The target was a DUF3024 domain-containing protein from Alphaproteobacteria, possibly represented here by a single domain.

Target sequence: MYDLRMLYDETVARIEAFDDANGGGVGSYKNKGSCHLYLLETEAPIARLKPTGNGDEVRLGYWSHRRKWEDIDDMGGVVMPLDDALEFIANEAIFWTWT

Starting minibinder, 66 residues: PSEHLELFIPLLKFFAERYGAFDELEKEFLSMSEKEQEEKMPHFYQRMMKELRRQRRKEAAAAAAQ

In silico complex, binder last:
Amino acid sequence: MYDLRMLYDETVARIEAFDDANGGGVGSYKNKGSCHLYLLETEAPIARLKPTGNGDEVRLGYWSHRRKWEDIDDMGGVVMPLDDALEFIANEAIFWTWT
Amino acid sequence: PSEHLELFIPLLKFFAERYGAFDELEKEFLSMSEKEQEEKMPHFYQRMMKELRRQRRKEAAAAAAQ
């Protein structure tokens, strides 16, 4: 049985470590079991990461042109390891559209 | 192209860079016209996720064998 609080805390710590390694400036907060990433300077949304409970996997969401958090498709979104998700977010312009 | 397709292509390339097992999936998808890509993206997404899970099982097995 996963302790969701421990899973969330571990996820936040890894996000912060990644951000520190990449120059800083990204904040995060918990909302309904997800970690929401935003730019500290502008408060613009970057990404939403929801731990799935399967190891370090997270479901990745983005802030769409419809001004809503969306998954990539209608089939439950994209799920990948947390480190892969962070690297993908860092390198893909769609997550930085609103910053 | 749809916002979903604009995200899926970079995602597929990202996994192809990380895991060699995605190269044929990437080649097949990118060879399609944009219309075919839009129509078949849900199928390719499921294939990508299945292969990612297979790769994760292989990594876990290798780690356990150390």

The site on the target combined aromatic and aliphatic residues, including Y62, I72, V78, M80, F88 and I94, with acidic ones such as E70, D73, D74, D84, E87 and E92. The binder faced it with helices 1 and 3. All structures were computed, and every effect on binding is a prediction rather than a measurement.

## Variant 1: F14V

Binder F14, in helix 1, lay against target D84, E87 and F88. With valine there, predicted affinity decreased and the starting design was retained. The variant could not be placed reliably, but valine may have been too short to replace the ring.

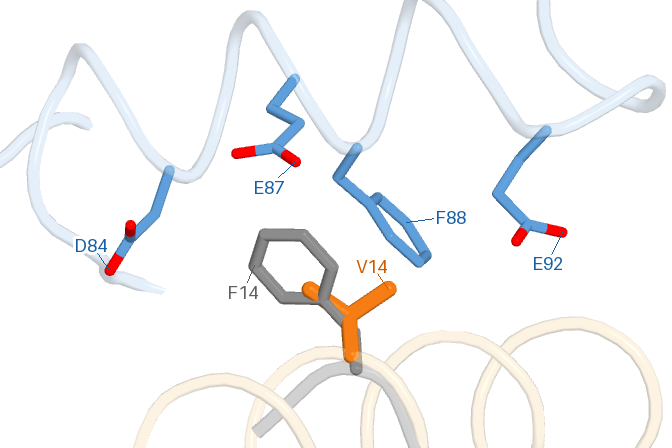
F14V laid onto the earlier design's pose, with the old side chain gray, the new one orange, and target D84, E87, F88 and E92 blue. In every panel, a dashed line is a polar contact in that particular model; the description keeps to bonds found in a majority of the models.

## Variant 2: R18K

In helix 1, binder R18 formed a salt bridge with target E87. The lysine variant ranked about the same and was not adopted. K18 paired with both target D84 and E87, suggesting that either positive side chain suited this acidic patch.

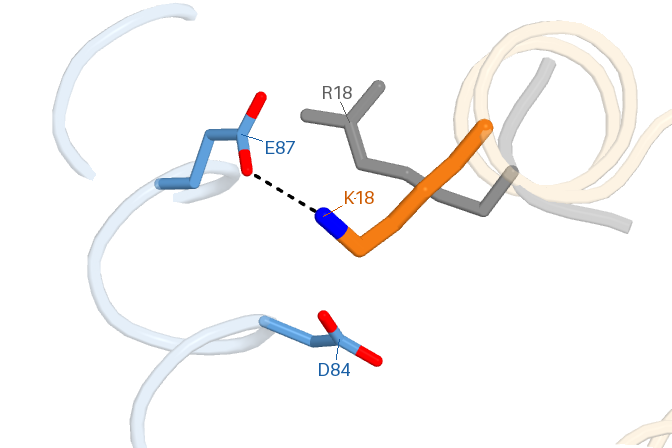
R18K beside target D84 and E87.

## Variant 3: E3L/L11F

Binder E3 hydrogen-bonded to target Y62 and H65 and touched I94, close to the like charge of E70. Further along helix 1, L11 met target V78 and F88. The double mutant was predicted to bind worse and was dropped. Its binding mode was uncertain; lost hydrogen bonds or crowding by phenylalanine could have been responsible.

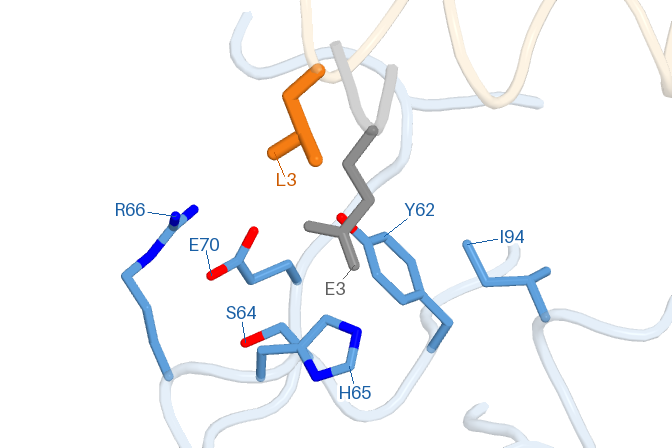
E3L with target Y62, H65, E70 and I94.

## Variant 4: L7I/P10V

Binder L7 sat among target Y62, I72, F88, I94 and F95, while P10, one turn along helix 1, touched target F88 and E92. Together the mutations were expected to hurt, so the starting design stood. No dependable complex emerged, and their separate effects could not be judged from this variant.

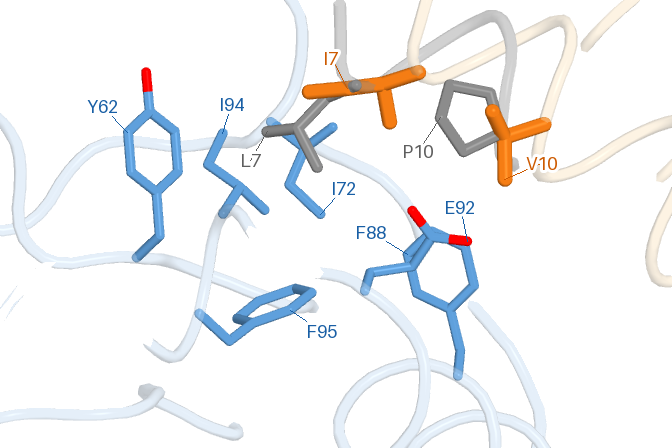
L7I/P10V among target Y62, I72, F88, E92, I94 and F95.

## Variant 5: L7M/R18K

This pair altered the binder leucine in the hydrophobic cluster around target F88 and the arginine paired with target E87. Predicted affinity was essentially unchanged, and neither mutation was kept. M7 retained the leucine's partners except target F88, and K18 again bridged to target D84 and E87. Flexible, nonpolar methionine appeared to be an adequate substitute.

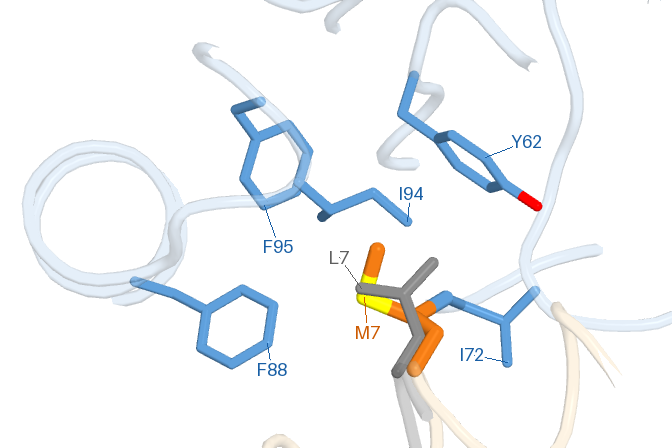
L7M with target Y62, I72, F88, I94 and F95.

## Variant 6: F14M

Methionine replaced the binder ring that rested on target D84, E87 and F88. The variant ranked worse and was discarded. Its placement was unresolved, although the result suggested that a long, nonpolar chain could not stand in for a flat aromatic surface.

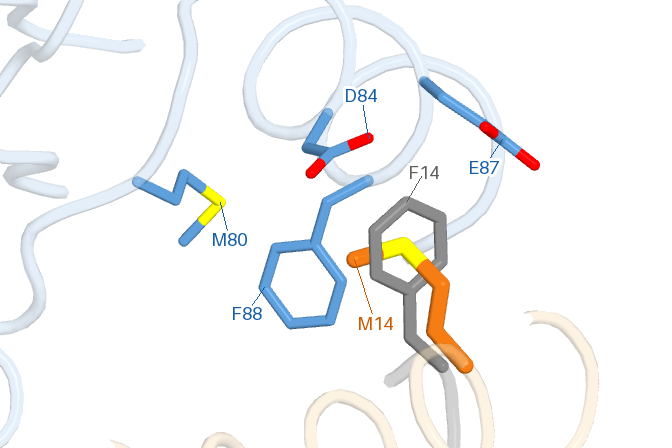
F14M near target M80, D84, E87 and F88.

## Variant 7: L11I/M49I

Binder L11 contacted target V78 and F88, and M49, in helix 3, contacted target V79. With isoleucine at both positions, the design was expected to be a weaker binder and was set aside. There were no trustworthy contacts to interpret. Branching next to the backbone may have fitted poorly in either helix.

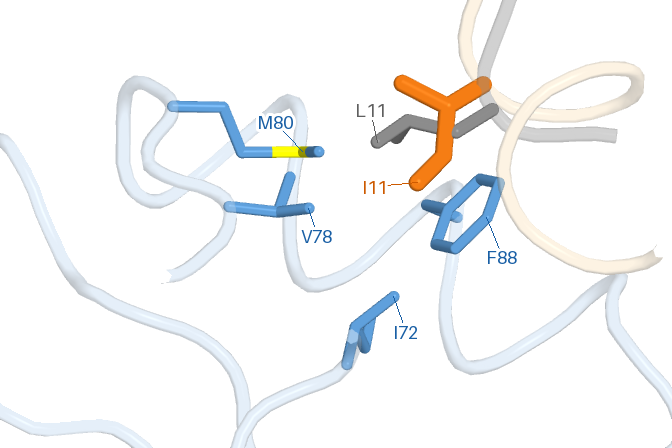
L11I with target I72, V78, M80 and F88.

## Variant 8: F14L

Leucine took the place of binder F14 against target D84, E87 and F88. Predicted affinity decreased, leaving the starting sequence as the best design so far. As with valine and methionine, no well-defined complex was obtained, pointing to a preference for the aromatic ring over hydrophobicity alone.

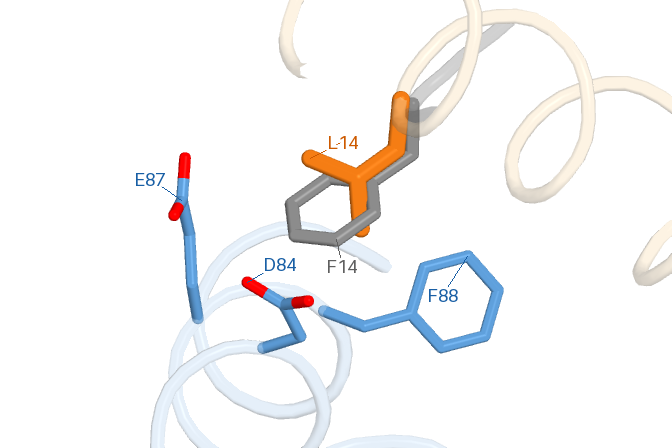
F14L facing target D84, E87 and F88.

## Variant 9: L7I/M49Q

Binder L7 occupied the target's hydrophobic cluster, and binder M49 leaned on target V79. This variant ranked better, and both mutations were carried forward. I7 kept the cluster contacts except target F95, while Q49 stayed against target V79 and hydrogen-bonded to its backbone. Elsewhere, binder E3 reached target S64, and binder Y19 hydrogen-bonded to target D84. Satisfying a backbone group on the target strand plausibly helped, although neither mutation was tested alone.

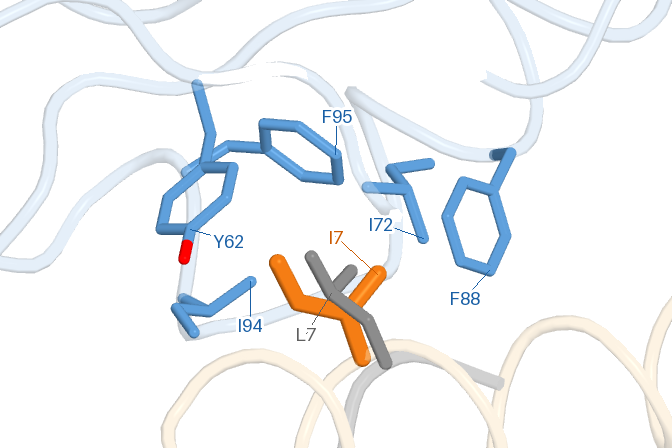
L7I among target Y62, I72, F88, I94 and F95.

## Variant 10: I7Q/R18K

In the best design so far, I7 touched target Y62, I72, F88 and I94, and binder R18 now paired with target D84. The variant was predicted to bind far worse and was not retained. It had no reliable orientation on the target. Because R18K had been neutral earlier, polar glutamine in a hydrophobic cluster was the likelier cause.

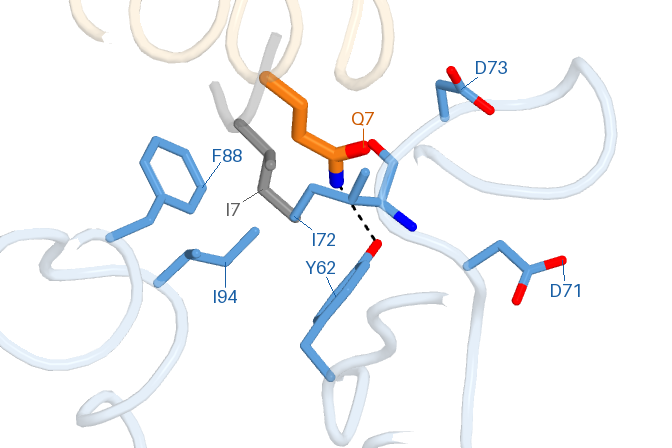
I7Q with target Y62, I72, F88 and I94.

## Variant 11: Y45I

Binder Y45, in helix 3, lay across target I72, D73 and V78. On mutation to isoleucine, predicted affinity increased greatly, giving a new best design so far. I45 touched only target D73, but binder H4 gained a hydrogen bond to the backbone of target D71, and binder L11 and Q49 reached target M80 and V78, respectively. Removing the bulky ring may have let both helices settle more favorably.

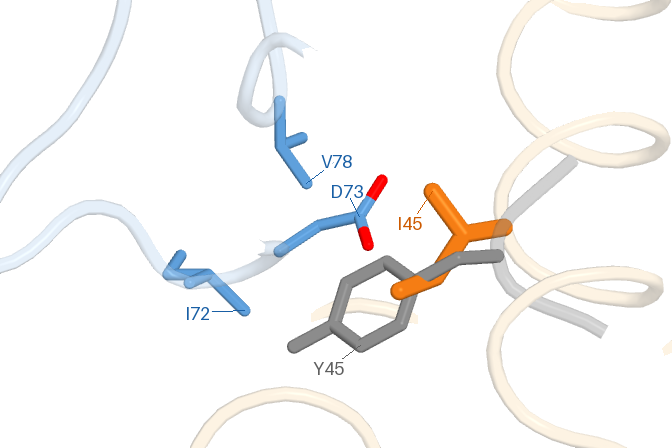
Y45I beside target I72, D73 and V78.

## Variant 12: E6V/Q49I

Binder E6, in helix 1, only grazed target I94, whereas binder Q49 contacted target V78 and hydrogen-bonded to the V79 backbone. The pair ranked far worse and was dropped. V6 made no lasting contact, and I49 still met target V78 but lacked the hydrogen bond. That loss probably mattered, despite a new salt bridge from binder R53 to target E57, though E6V may also have contributed.

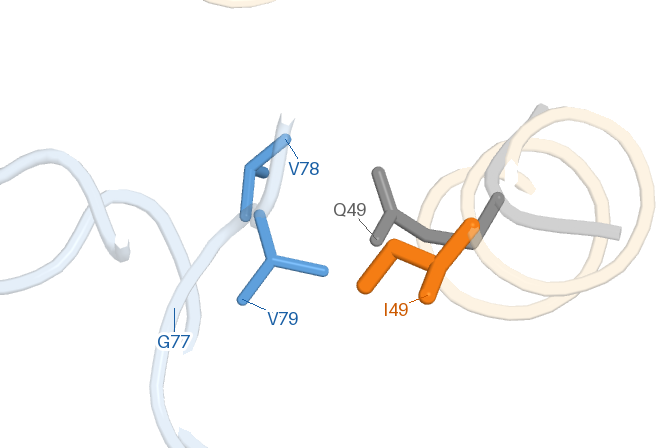
Q49I alongside target G77, V78 and V79.

## Variant 13: Y19A/L52Y

Binder Y19, in helix 1, hydrogen-bonded to target D84, and L52, in helix 3, rested on target M80. Changing both was expected to hurt greatly, so neither mutation was kept. A19 had no consistent partner, while Y52 exchanged target M80 for P81 and hydrogen-bonded to D84. Binder F8 and F15 gained contacts, but H4 lost its links to target Y62 and D71, suggesting an unfavorable shift of helix 1.

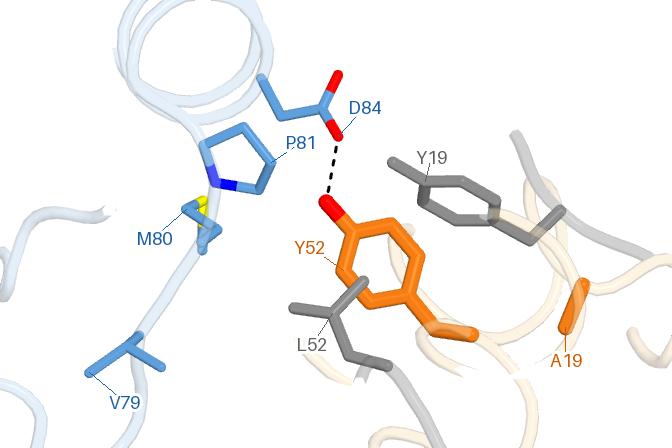
Y19A/L52Y with target V79, M80, P81 and D84.

## Variant 14: H4R/P10R

Binder H4 lay against target Y62 and I72, hydrogen-bonding to Y62 and the backbones of D71 and I72. Binder P10 touched target F88 and E92. The double arginine variant was expected to be a stronger binder and became the best design so far. R4 formed salt bridges with target E70 and D74, keeping its packing and the D71 bond, and R10 added a salt bridge to target E92. Charge complementarity probably outweighed the lost hydrogen bonds, including one from binder E3 to target Y62. Replacing proline may also have steadied the helix, but the two mutations were not separated.

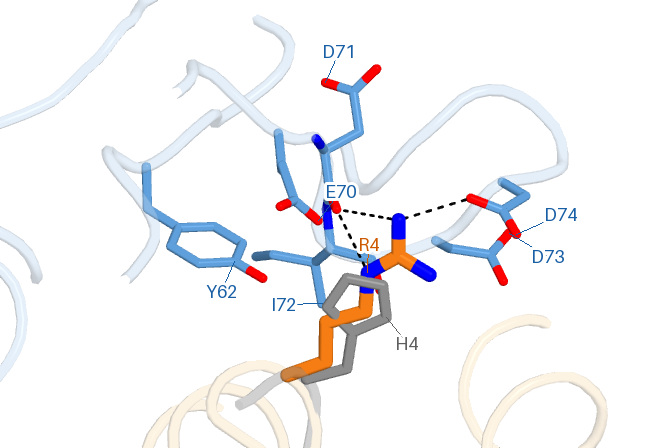
H4R with target Y62, E70, D71, I72 and D74.

## Variant 15: E3D/R4Y

Binder E3 contacted target Y62, S64 and H65, hydrogen-bonding to the side chain and backbone of H65, while binder R4 bridged target E70 and D74. Predicted affinity decreased sharply, and the variant was discarded. The shorter D3 bonded to target Y62 and H65 but lost S64 and the H65 backbone. Y4 replaced the salt bridges with hydrogen bonds. Reduced reach, lost charge or both likely outweighed new contacts from binder L11 and M48 to target V78.

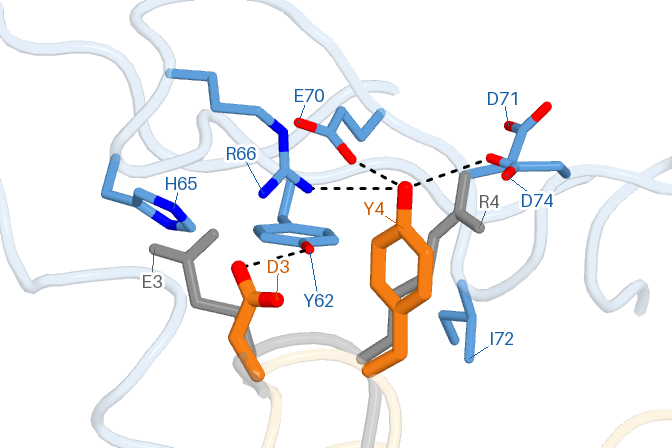
E3D/R4Y near target Y62, H65, E70, I72 and D74.

## Variant 16: I45W

Tryptophan replaced binder I45, whose sole partner was target D73. The variant was predicted to bind far worse, so isoleucine stayed. W45 added a hydrogen bond to target D73 and contact with V78, but binder E3 lost target S64 and the H65 backbone, and binder R4 lost target Y62. As with tyrosine, a large ring here may have compromised the fit of helix 1.

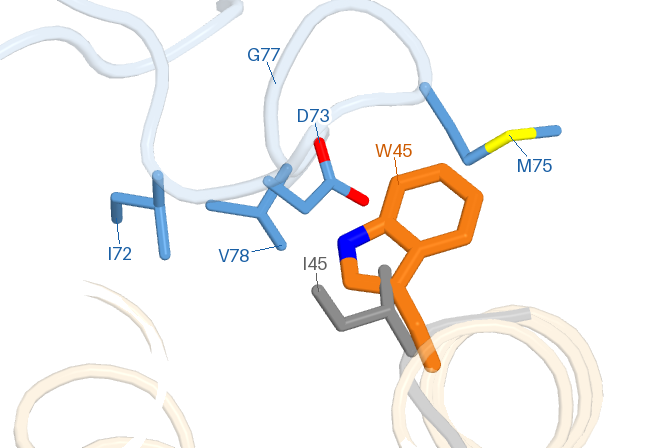
I45W with target I72, D73, M75, G77 and V78.

## Final design and target preferences

The best design overall was variant 14, carrying H4R/L7I/P10R/Y45I/M49Q. It ranked far better than the start, and its interface was modeled with confidence.

Final sequence: PSERLEIFIRLLKFFAERYGAFDELEKEFLSMSEKEQEEKMPHFIQRMQKELRRQRRKEAAAAAAQ

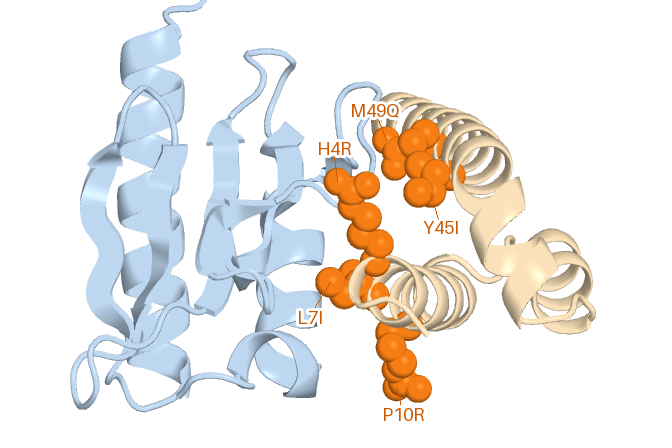
The final complex, with the target pale blue, the binder pale orange, and side chains that differ from the start as orange spheres.

The predictions favored a hydrophobic face on binder helix 1, with a nonpolar residue such as isoleucine at position 7, leucine at 11 and phenylalanine at 14, all meeting target F88. Around it, they favored positive side chains at binder positions 4, 10 and 18, facing target E70 and D74, E92, and D84, respectively. Binder E3, Y19 and Q49 supplied hydrogen bonds to target H65, D84 and the V79 backbone. On binder helix 3, compact isoleucine was preferred at 45, while L52 covered target M80 and binder R56, never varied, paired with target D56.

The clearest changes to avoid were aliphatic replacements for binder F14 and bulky aromatics at 45. On evidence from paired mutations only, the predictions also disfavored a polar residue at 7, isoleucine at 49, loss of positive charge at 4, and the tested replacements of E3, L11, Y19 and L52.